# Fitting a nanobody to a C-deglycosylation enzyme beta subunit

How can a binder cover exposed aromatic and aliphatic side chains while accommodating the charges beside them? This site on the beta subunit of a Microbacteriaceae C-deglycosylation enzyme poses that problem across a mixed surface of loops and strands.

Target: MFDRYIIVEDTLRNVEGDDAVTGYAVDTRIGYYRGLGLSMVDFDLEVDGQPIPKDRITFRVHDTDYPATSLGDVYDDRWGFGEAATLIVDQPGGLASGEHEVHYHQRLRISYLPVPSQNDDTKVMSVAG

Starting nanobody: QVQLVESGGGLVQAGGSLRLSCAASGIIYSIFEMGWYRQAPGKERELVAGIFIIPGGTYYADSVKGRFTISRDNAKNTVYLQMNSLKPEDTAVYYCAAQILEDFNQDYWGQGTQVTVSS

Co-folded model of the target and the binder:
Amino acid sequence: MFDRYIIVEDTLRNVEGDDAVTGYAVDTRIGYYRGLGLSMVDFDLEVDGQPIPKDRITFRVHDTDYPATSLGDVYDDRWGFGEAATLIVDQPGGLASGEHEVHYHQRLRISYLPVPSQNDDTKVMSVAG
Amino acid sequence: QVQLVESGGGLVQAGGSLRLSCAASGIIYSIFEMGWYRQAPGKERELVAGIFIIPGGTYYADSVKGRFTISRDNAKNTVYLQMNSLKPEDTAVYYCAAQILEDFNQDYWGQGTQVTVSS
């Protein structure tokens, strides 16, 4: 019951490194009211209909960065309910200014459920110039 | 199959209170979560509050914490949303939803009940 909740609205933005736009970011929420250990979290991200490879995504929560490909190995950190986590996509030049469609599919391994809990969210958000 | 019927919507002045009800019927013994969503005109449907029957506990969207309280009547398979300190921003159609263990990735929805908060 957390569909349409897991993307934080109006958070799509380009990110800069030294002297250049190095990619873009969007904020997300966990779709489970108790939060969960990071090792139990998995997801897929699409922007403008294009799947984003996990090796281009950094998962940032409470000022800690994790490669999205290694979340399954993080046993000593959690993602709390209502706490934003940022997906940072490595894409030199970022996104063009204007509207983009973000599709986020979240899979959570919740101990009393026989298969992963799944939530989907799709939002159209703008990137400023 | 689960059927959900909302009631208790209406018109109220800002600062007032309303209590919404959601009665579940049909094959209800496997419901493990019930909750409330709302949709204002021109906006997407948003989470308001929910209650897990299994394993237990409640949750709230930040915009309603401290003002809204979700509760359940175990005998009636009915969930309530007590809405206090209402604001014009709370104006929306309020929908009840439920999940069942047999298909916990699919939600069941009610028809909605209108809540209008006048300034």
């Amino acid at each position: 019951m957390f569909d349409r909740y897991i993307i934080v609205e109006d958070t799509l933005r380009n990110v800069e490194g030294d002297d250049a736009v190095t990619g873009y970011a969007v904020d997300t929420r966990i779709g489970y009211y108790r939060g969960l250990g990071l090792s139990m979290v998995d997801f897929d991200l699409e922007v403008d209909g294009q799947p984003i490879p996990k090796d281009r995504i950094t998962f940032r929560v409470h000022d800690t960065d994790y490669p999205a490909t290694s979340l399954g190995d993080v046993y000593d950190d959690r993602w709390g309910f209502g706490e934003a986590a940022t997906l940072i996509v490595d894409q030199p030049g970022g996104l063009a200014s204007g509207e983009h469609e973000v599709h986020y599919h979240q899979r959570l391994r919740i101990s009393y459920l026989p298969v992963p809990s799944q939530n989907d969210d799709t939002k159209v958000m703008s990137v400023a110039g | 199959q689960v059927q959900l019927v909302e009631s208790g919507g209406g018109l109220v002045q800002a600062g007032g209170s309303l209590r919404l009800s959601c009665a579940a019927s049909g094959i209800i013994y496997s419901i493990f979560e019930m909750g409330w969503y709302r949709q204002a005109p021109g906006k997407e449907r948003e989470l308001v509050a929910g209650i897990f029957i299994i394993p237990g506990g409640t949750y709230y969207a930040d915009s309603v914490k401290g003002r809204f309280t979700i509760s359940r009547d175990n005998a009636k398979n009915t969930v309530y949303l007590q809405m206090n300190s209402l604001k014009p921003e709370d104006t929306a159609v309020y929908y009840c939803a439920a999940q069942i263990l047999e298909d916990f990735n699919q939600d069941y929805w009610g028809q909605g009940t209108q809540v209008t908060v006048s300034s």

Numbering runs sequentially along each chain, without an antibody scheme. All structures and binding changes here are predicted by computation, not observed. Substitutions are always in the binder, and each mutant is compared with the template, the best design so far.

## Glu33→Tyr and Tyr59→Ser

Problem: Would Glu33→Tyr with Tyr59→Ser alter binding?

Solution: Yes, it is predicted to weaken. In the template, CDR1's Glu33 lies against target Met1, and CDR2's Tyr59 against target Phe2, Tyr33 and Phe81. The mutant has no reliable pose, and either substitution could be responsible.

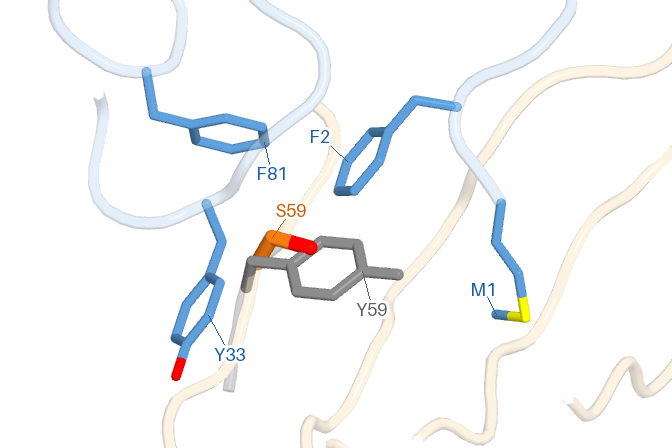
Tyr59→Ser overlaid on the template's pose, old side chain gray and new orange, with target Phe2, Tyr33 and Phe81 in blue. The close-ups each come from a single predicted structure, whose polar contacts are dashed; only those that persist from model to model count as bonds in the text.

## Pro55→Gln and Thr58→Gln

Problem: How would binding shift with Pro55→Gln and Thr58→Gln in CDR2?

Solution: It would likely weaken, by prediction. Pro55 rests on target Arg34 and Tyr112, while Thr58 only grazes target Tyr33. No dependable pose emerges; losing proline's rigidity may contribute.

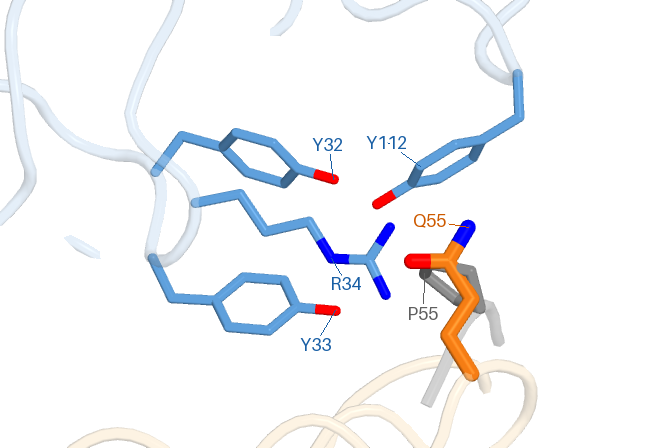
Pro55→Gln overlaid on the template's pose, near target Arg34 and Tyr112.

## Phe52→Trp and Phe104→Thr

Problem: Is Phe52→Trp with Phe104→Thr favourable?

Solution: No, it is computed to be unfavourable. CDR2's Phe52 meets target Phe2, Tyr32 and Tyr33, and CDR3's Phe104 covers target Leu113 through Pro116. Both contacts are altered at once, and the mutant's placement is uncertain.

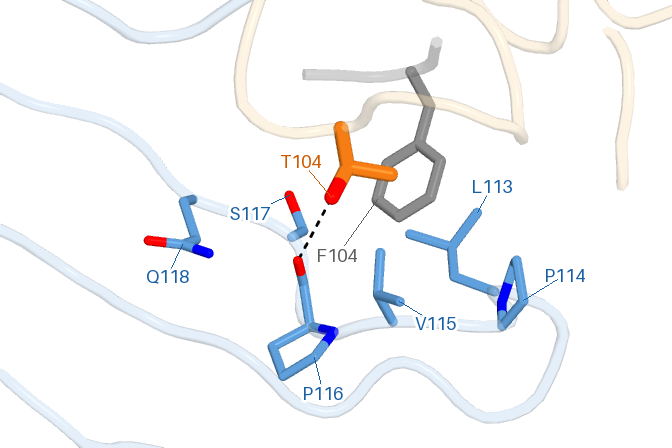
Phe104→Thr beside target Leu113 through Gln118.

## Phe52→Leu and Ala97→Trp

Problem: Should Phe52→Leu with Ala97→Trp increase affinity?

Solution: No, a decrease is expected, with no settled pose. Leucine gives up the ring facing the target's aromatics, while tryptophan may crowd target Met1, which CDR3's small Ala97 touches.

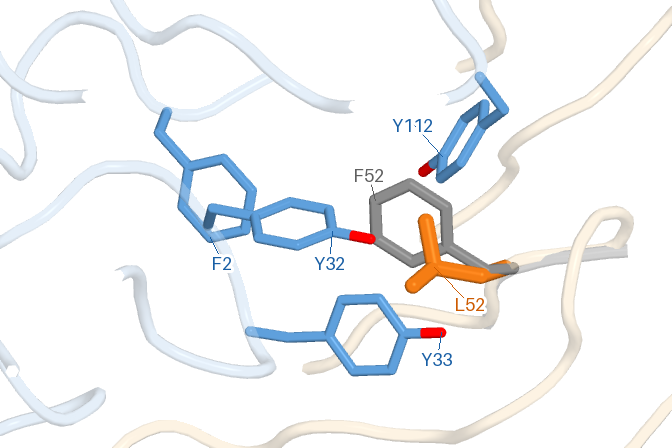
Phe52→Leu overlaid on the template's pose, near target Phe2, Tyr32 and Tyr33.

## Phe52→Asp

Problem: After Phe52→Asp, does the nanobody bind more or less avidly?

Solution: Less avidly, the prediction suggests, and it cannot be placed reliably. In this template, a carboxylate apparently cannot replace the ring's aromatic packing.

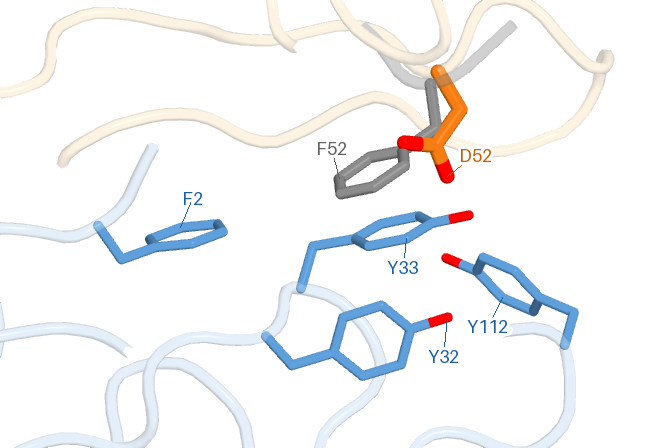
Phe52→Asp overlaid on the template's pose, near target Phe2, Tyr32 and Tyr33.

## Phe104→Thr

Problem: Would Phe104→Thr alone change binding?

Solution: Yes, it is predicted to strengthen. Threonine keeps only the contact with target Leu113, but binder Phe32 now reaches Leu113 too, and binder Ile54 reaches target Tyr112. The smaller residue may let neighbouring loops settle closer. This also implicates Trp52 in the earlier pair. The mutant becomes the template.

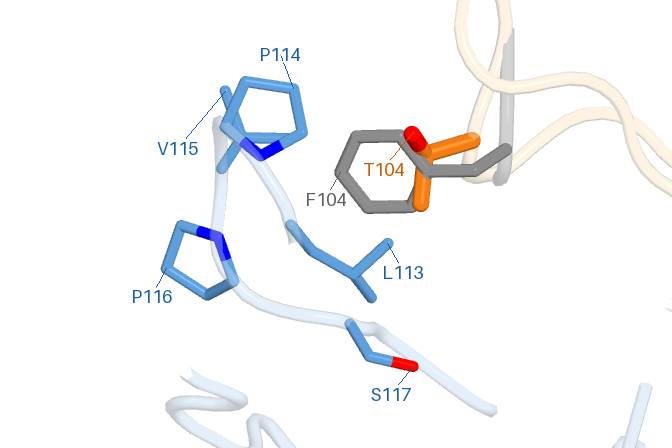
Phe104→Thr beside target Leu113 through Ser117.

## Ile53→Val and Asn105→Ser

Problem: How would binding respond to Ile53→Val with Asn105→Ser?

Solution: It would probably weaken greatly, as no convincing pose is computed. CDR2's Ile53 has no lasting target contact, whereas CDR3's Asn105 hydrogen-bonds to the backbone of target Pro116 and Gln118. Serine may fall short, though its effect is not isolated.

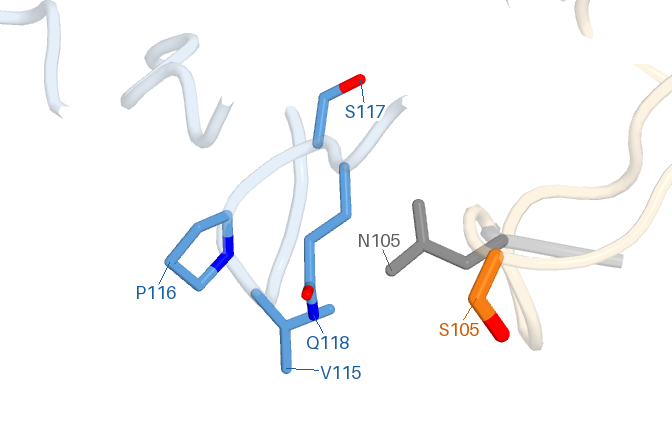
Asn105→Ser overlaid on the template's pose, near target Pro116 and Gln118.

## Tyr59→Val

Problem: Is Tyr59→Val a favourable change?

Solution: No, it is predicted to be strongly unfavourable, leaving the pose undefined. This template seems to depend on the ring spanning target Phe2, Tyr33 and Phe81.

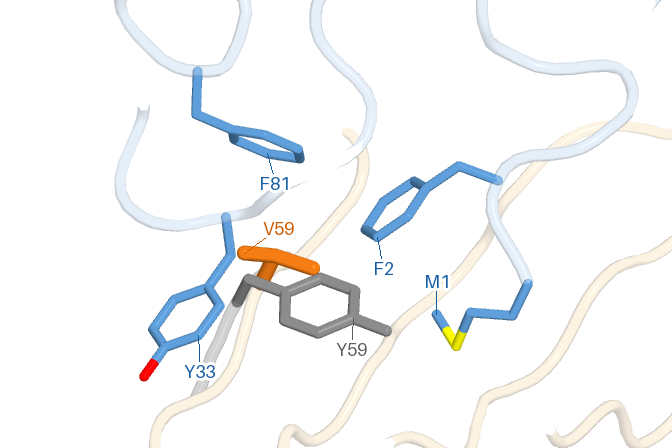
Tyr59→Val beside target Phe2, Tyr33 and Phe81.

## Glu33→Gln and Gly57→His

Problem: Should Glu33→Gln with Gly57→His raise affinity?

Solution: No, a large decrease is expected, without a trustworthy pose. Glutamine removes a charge beside target Met1, and histidine adds bulk where CDR2's Gly57 brushes target Tyr33. Either could matter.

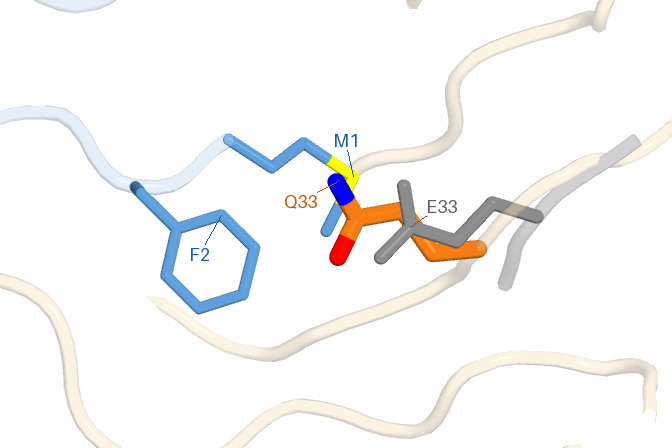
Glu33→Gln beside target Met1 and Phe2.

## Phe52→Pro and Pro55→Phe

Problem: After Phe52→Pro and Pro55→Phe, is binding more or less avid?

Solution: Less avid, as modelled, with placement unresolved. Moving the proline may reshape CDR2, disturbing its contacts with target Tyr32, Tyr33, Arg34 and Tyr112.

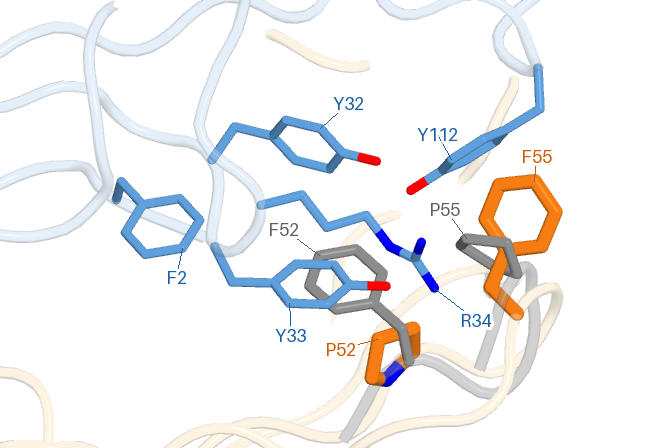
Phe52→Pro and Pro55→Phe beside target Tyr32, Tyr33, Arg34 and Tyr112.

## Gly57→Trp and Tyr59→Gln

Problem: Would Gly57→Trp with Tyr59→Gln affect binding?

Solution: Yes, it is predicted to be much weaker, with no stable placement. Tryptophan may crowd target Tyr33, while glutamine offers a polar amide to the aromatic patch that Tyr59 covers.

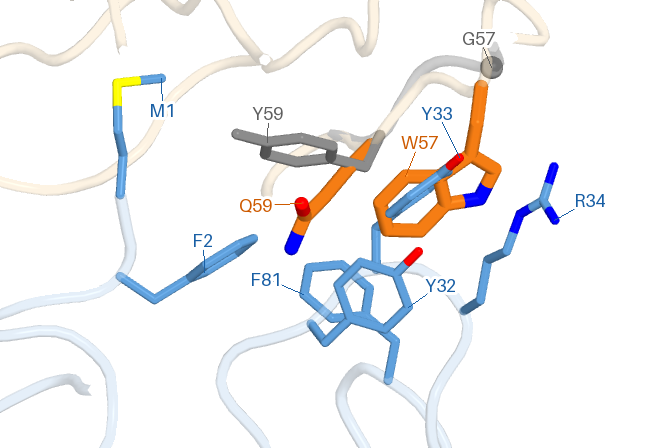
Gly57→Trp and Tyr59→Gln overlaid on the template's pose, near target Phe2, Tyr33 and Phe81.

## Met34→Ile and Pro55→Asp

Problem: How would binding shift with Met34→Ile and Pro55→Asp?

Solution: It is expected to weaken sharply. CDR1's Met34 scarcely reaches target Met1. Aspartate replaces the proline next to target Arg34 and might attract it, yet no credible pose forms. Every mutant lacking Pro55 fares worse, though each carries a second substitution.

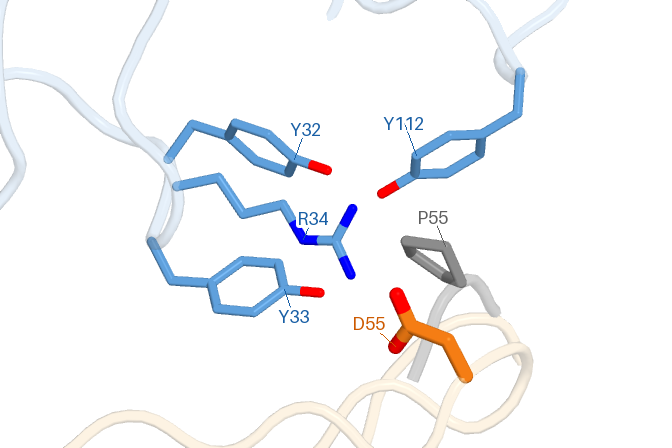
Pro55→Asp overlaid on the template's pose, near target Arg34 and Tyr112.

## Phe52→Asp with Thr104 present

Problem: Is Phe52→Asp favourable in this template?

Solution: No, it is computed to be highly unfavourable. The ring that meets target Tyr32 and Tyr33 is gone, and again the pose is indeterminate.

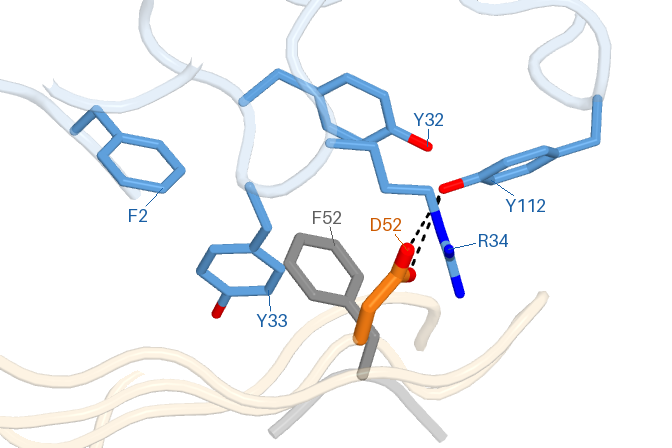
Phe52→Asp beside target Tyr32, Tyr33, Arg34 and Tyr112.

## Phe52→Asp and Gln99→Lys

Problem: Should Phe52→Asp with Gln99→Lys increase affinity?

Solution: Yes, an increase is expected. Asp52 hydrogen-bonds to target Tyr33 and Tyr112. In CDR3, Lys99 still lies against target Met1 but trades glutamine's bond to that backbone for one to target Gln118, which binder Asn105 releases. Framework Tyr37 gains a bond to target Asp3's backbone.

Since Asp52 alone fares badly, Lys99 makes the difference here, perhaps by securing a pose that satisfies the carboxylate. Lys99 alone is untested. Both carry forward.

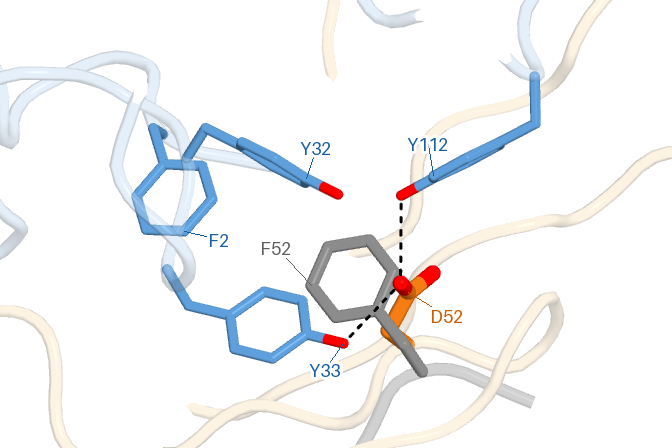
Phe52→Asp beside target Tyr33 and Tyr112.

## Asp52→Lys

Problem: After Asp52→Lys, does the nanobody bind more or less avidly?

Solution: Far less avidly, by prediction, and without a clear pose. Lysine cannot accept hydrogen bonds from the two target tyrosines, and nearby target Arg34 may repel it.

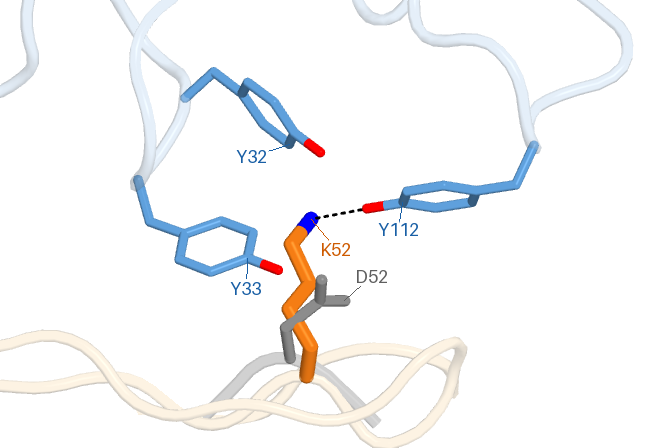
Asp52→Lys beside target Tyr32, Tyr33 and Tyr112.

## Asp52→Asn and Leu101→Phe

Problem: Would Asp52→Asn with Leu101→Phe make a difference?

Solution: Yes, weaker binding is predicted. Asparagine keeps the bond to target Tyr112 but loses the charge and the bond to target Tyr33. CDR3's Phe101 presses on target Leu113, which leucine only skims. The lost charge may matter, but the effects are not separated.

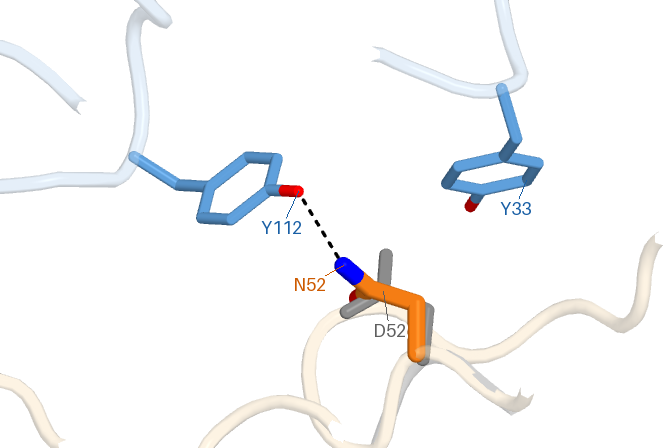
Asp52→Asn beside target Tyr33 and Tyr112.

## Tyr59→Val with Asp52 and Lys99 present

Problem: How would Tyr59→Val shift binding now?

Solution: It is predicted to strengthen. Valine keeps target Tyr33 and Phe81 but lets go of target Met1 and Phe2. Binder Phe32 gains contact with target Tyr32 and Tyr112, while Asp52 loses its bond to target Tyr33. The contacts do not clearly explain the gain, but Asp52 and Lys99 together reverse valine's earlier outcome. Val59 joins the template.

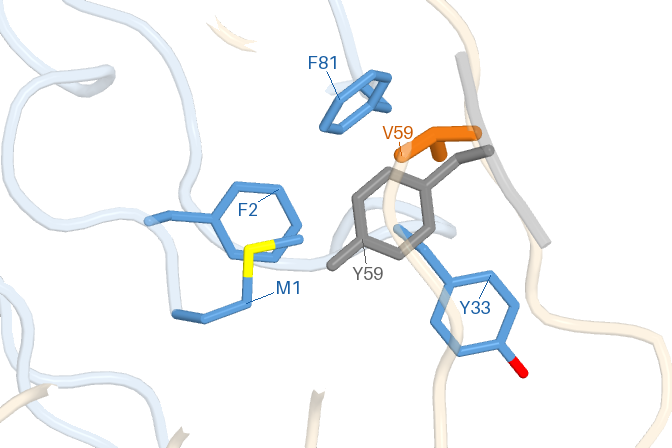
Tyr59→Val beside target Met1, Phe2, Tyr33 and Phe81.

## Asn105→Glu and Asp107→Ile

Problem: Is Asn105→Glu with Asp107→Ile favourable?

Solution: Yes, the prediction is favourable. Glu105 reaches target His105 and Gln118, where asparagine now hardly makes contact. CDR3's Ile107 keeps the packing against target Met1 and Asp3, sacrificing backbone hydrogen bonds but removing a like charge beside Asp3. Binder Glu33 also gains a bond to target Tyr33. Longer reach and reduced repulsion may both help, and both substitutions are kept.

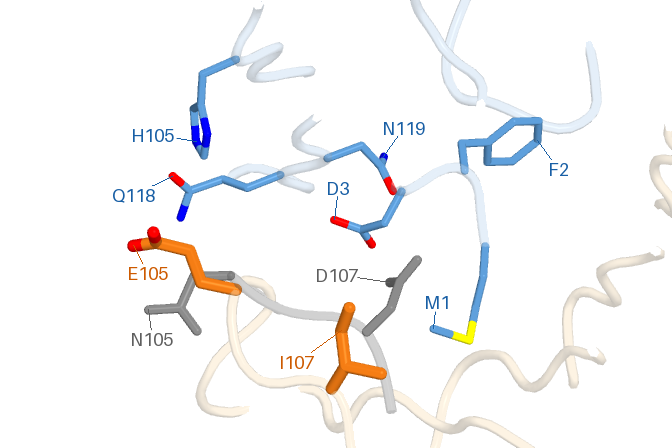
Asn105→Glu and Asp107→Ile beside target Met1, Asp3, His105 and Gln118.

## What this target wants

The best design combines Asp52, Val59, Lys99, Thr104, Glu105 and Ile107. It is predicted to bind far better than the start, with a confidently modelled interface.

Final nanobody: QVQLVESGGGLVQAGGSLRLSCAASGIIYSIFEMGWYRQAPGKERELVAGIDIIPGGTVYADSVKGRFTISRDNAKNTVYLQMNSLKPEDTAVYYCAAKILEDTEQIYWGQGTQVTVSS

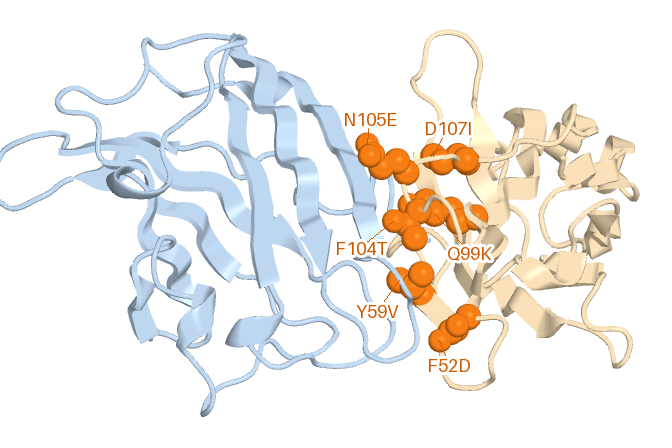
The final complex, target pale blue and binder pale orange, with side chains that differ from the start as orange spheres.

The predictions favor enclosing target Met1 with binder Glu33, Tyr37, Leu47, Ala97, Lys99 and Ile107. Beside target Asp3, they favor a positive side chain at binder position 99, which forms a salt bridge in the final model, and a nonpolar one at 107.

With Lys99 present, binder position 52 suits a short acid, which in the final model pairs with target Arg34 and hydrogen-bonds to target Tyr112. Position 59 then suits compact valine against target Phe2, Tyr33 and Phe81. In CDR3, small polar Thr104 bonds to the backbone of target Pro116 and Gln118, and longer Glu105 reaches target His105.

The predictions discourage lysine at binder position 52, and removing the rings at 52 or 59 without the supporting substitutions. Replacing Pro55 or enlarging Gly57 also looks risky, although that evidence comes only from paired substitutions.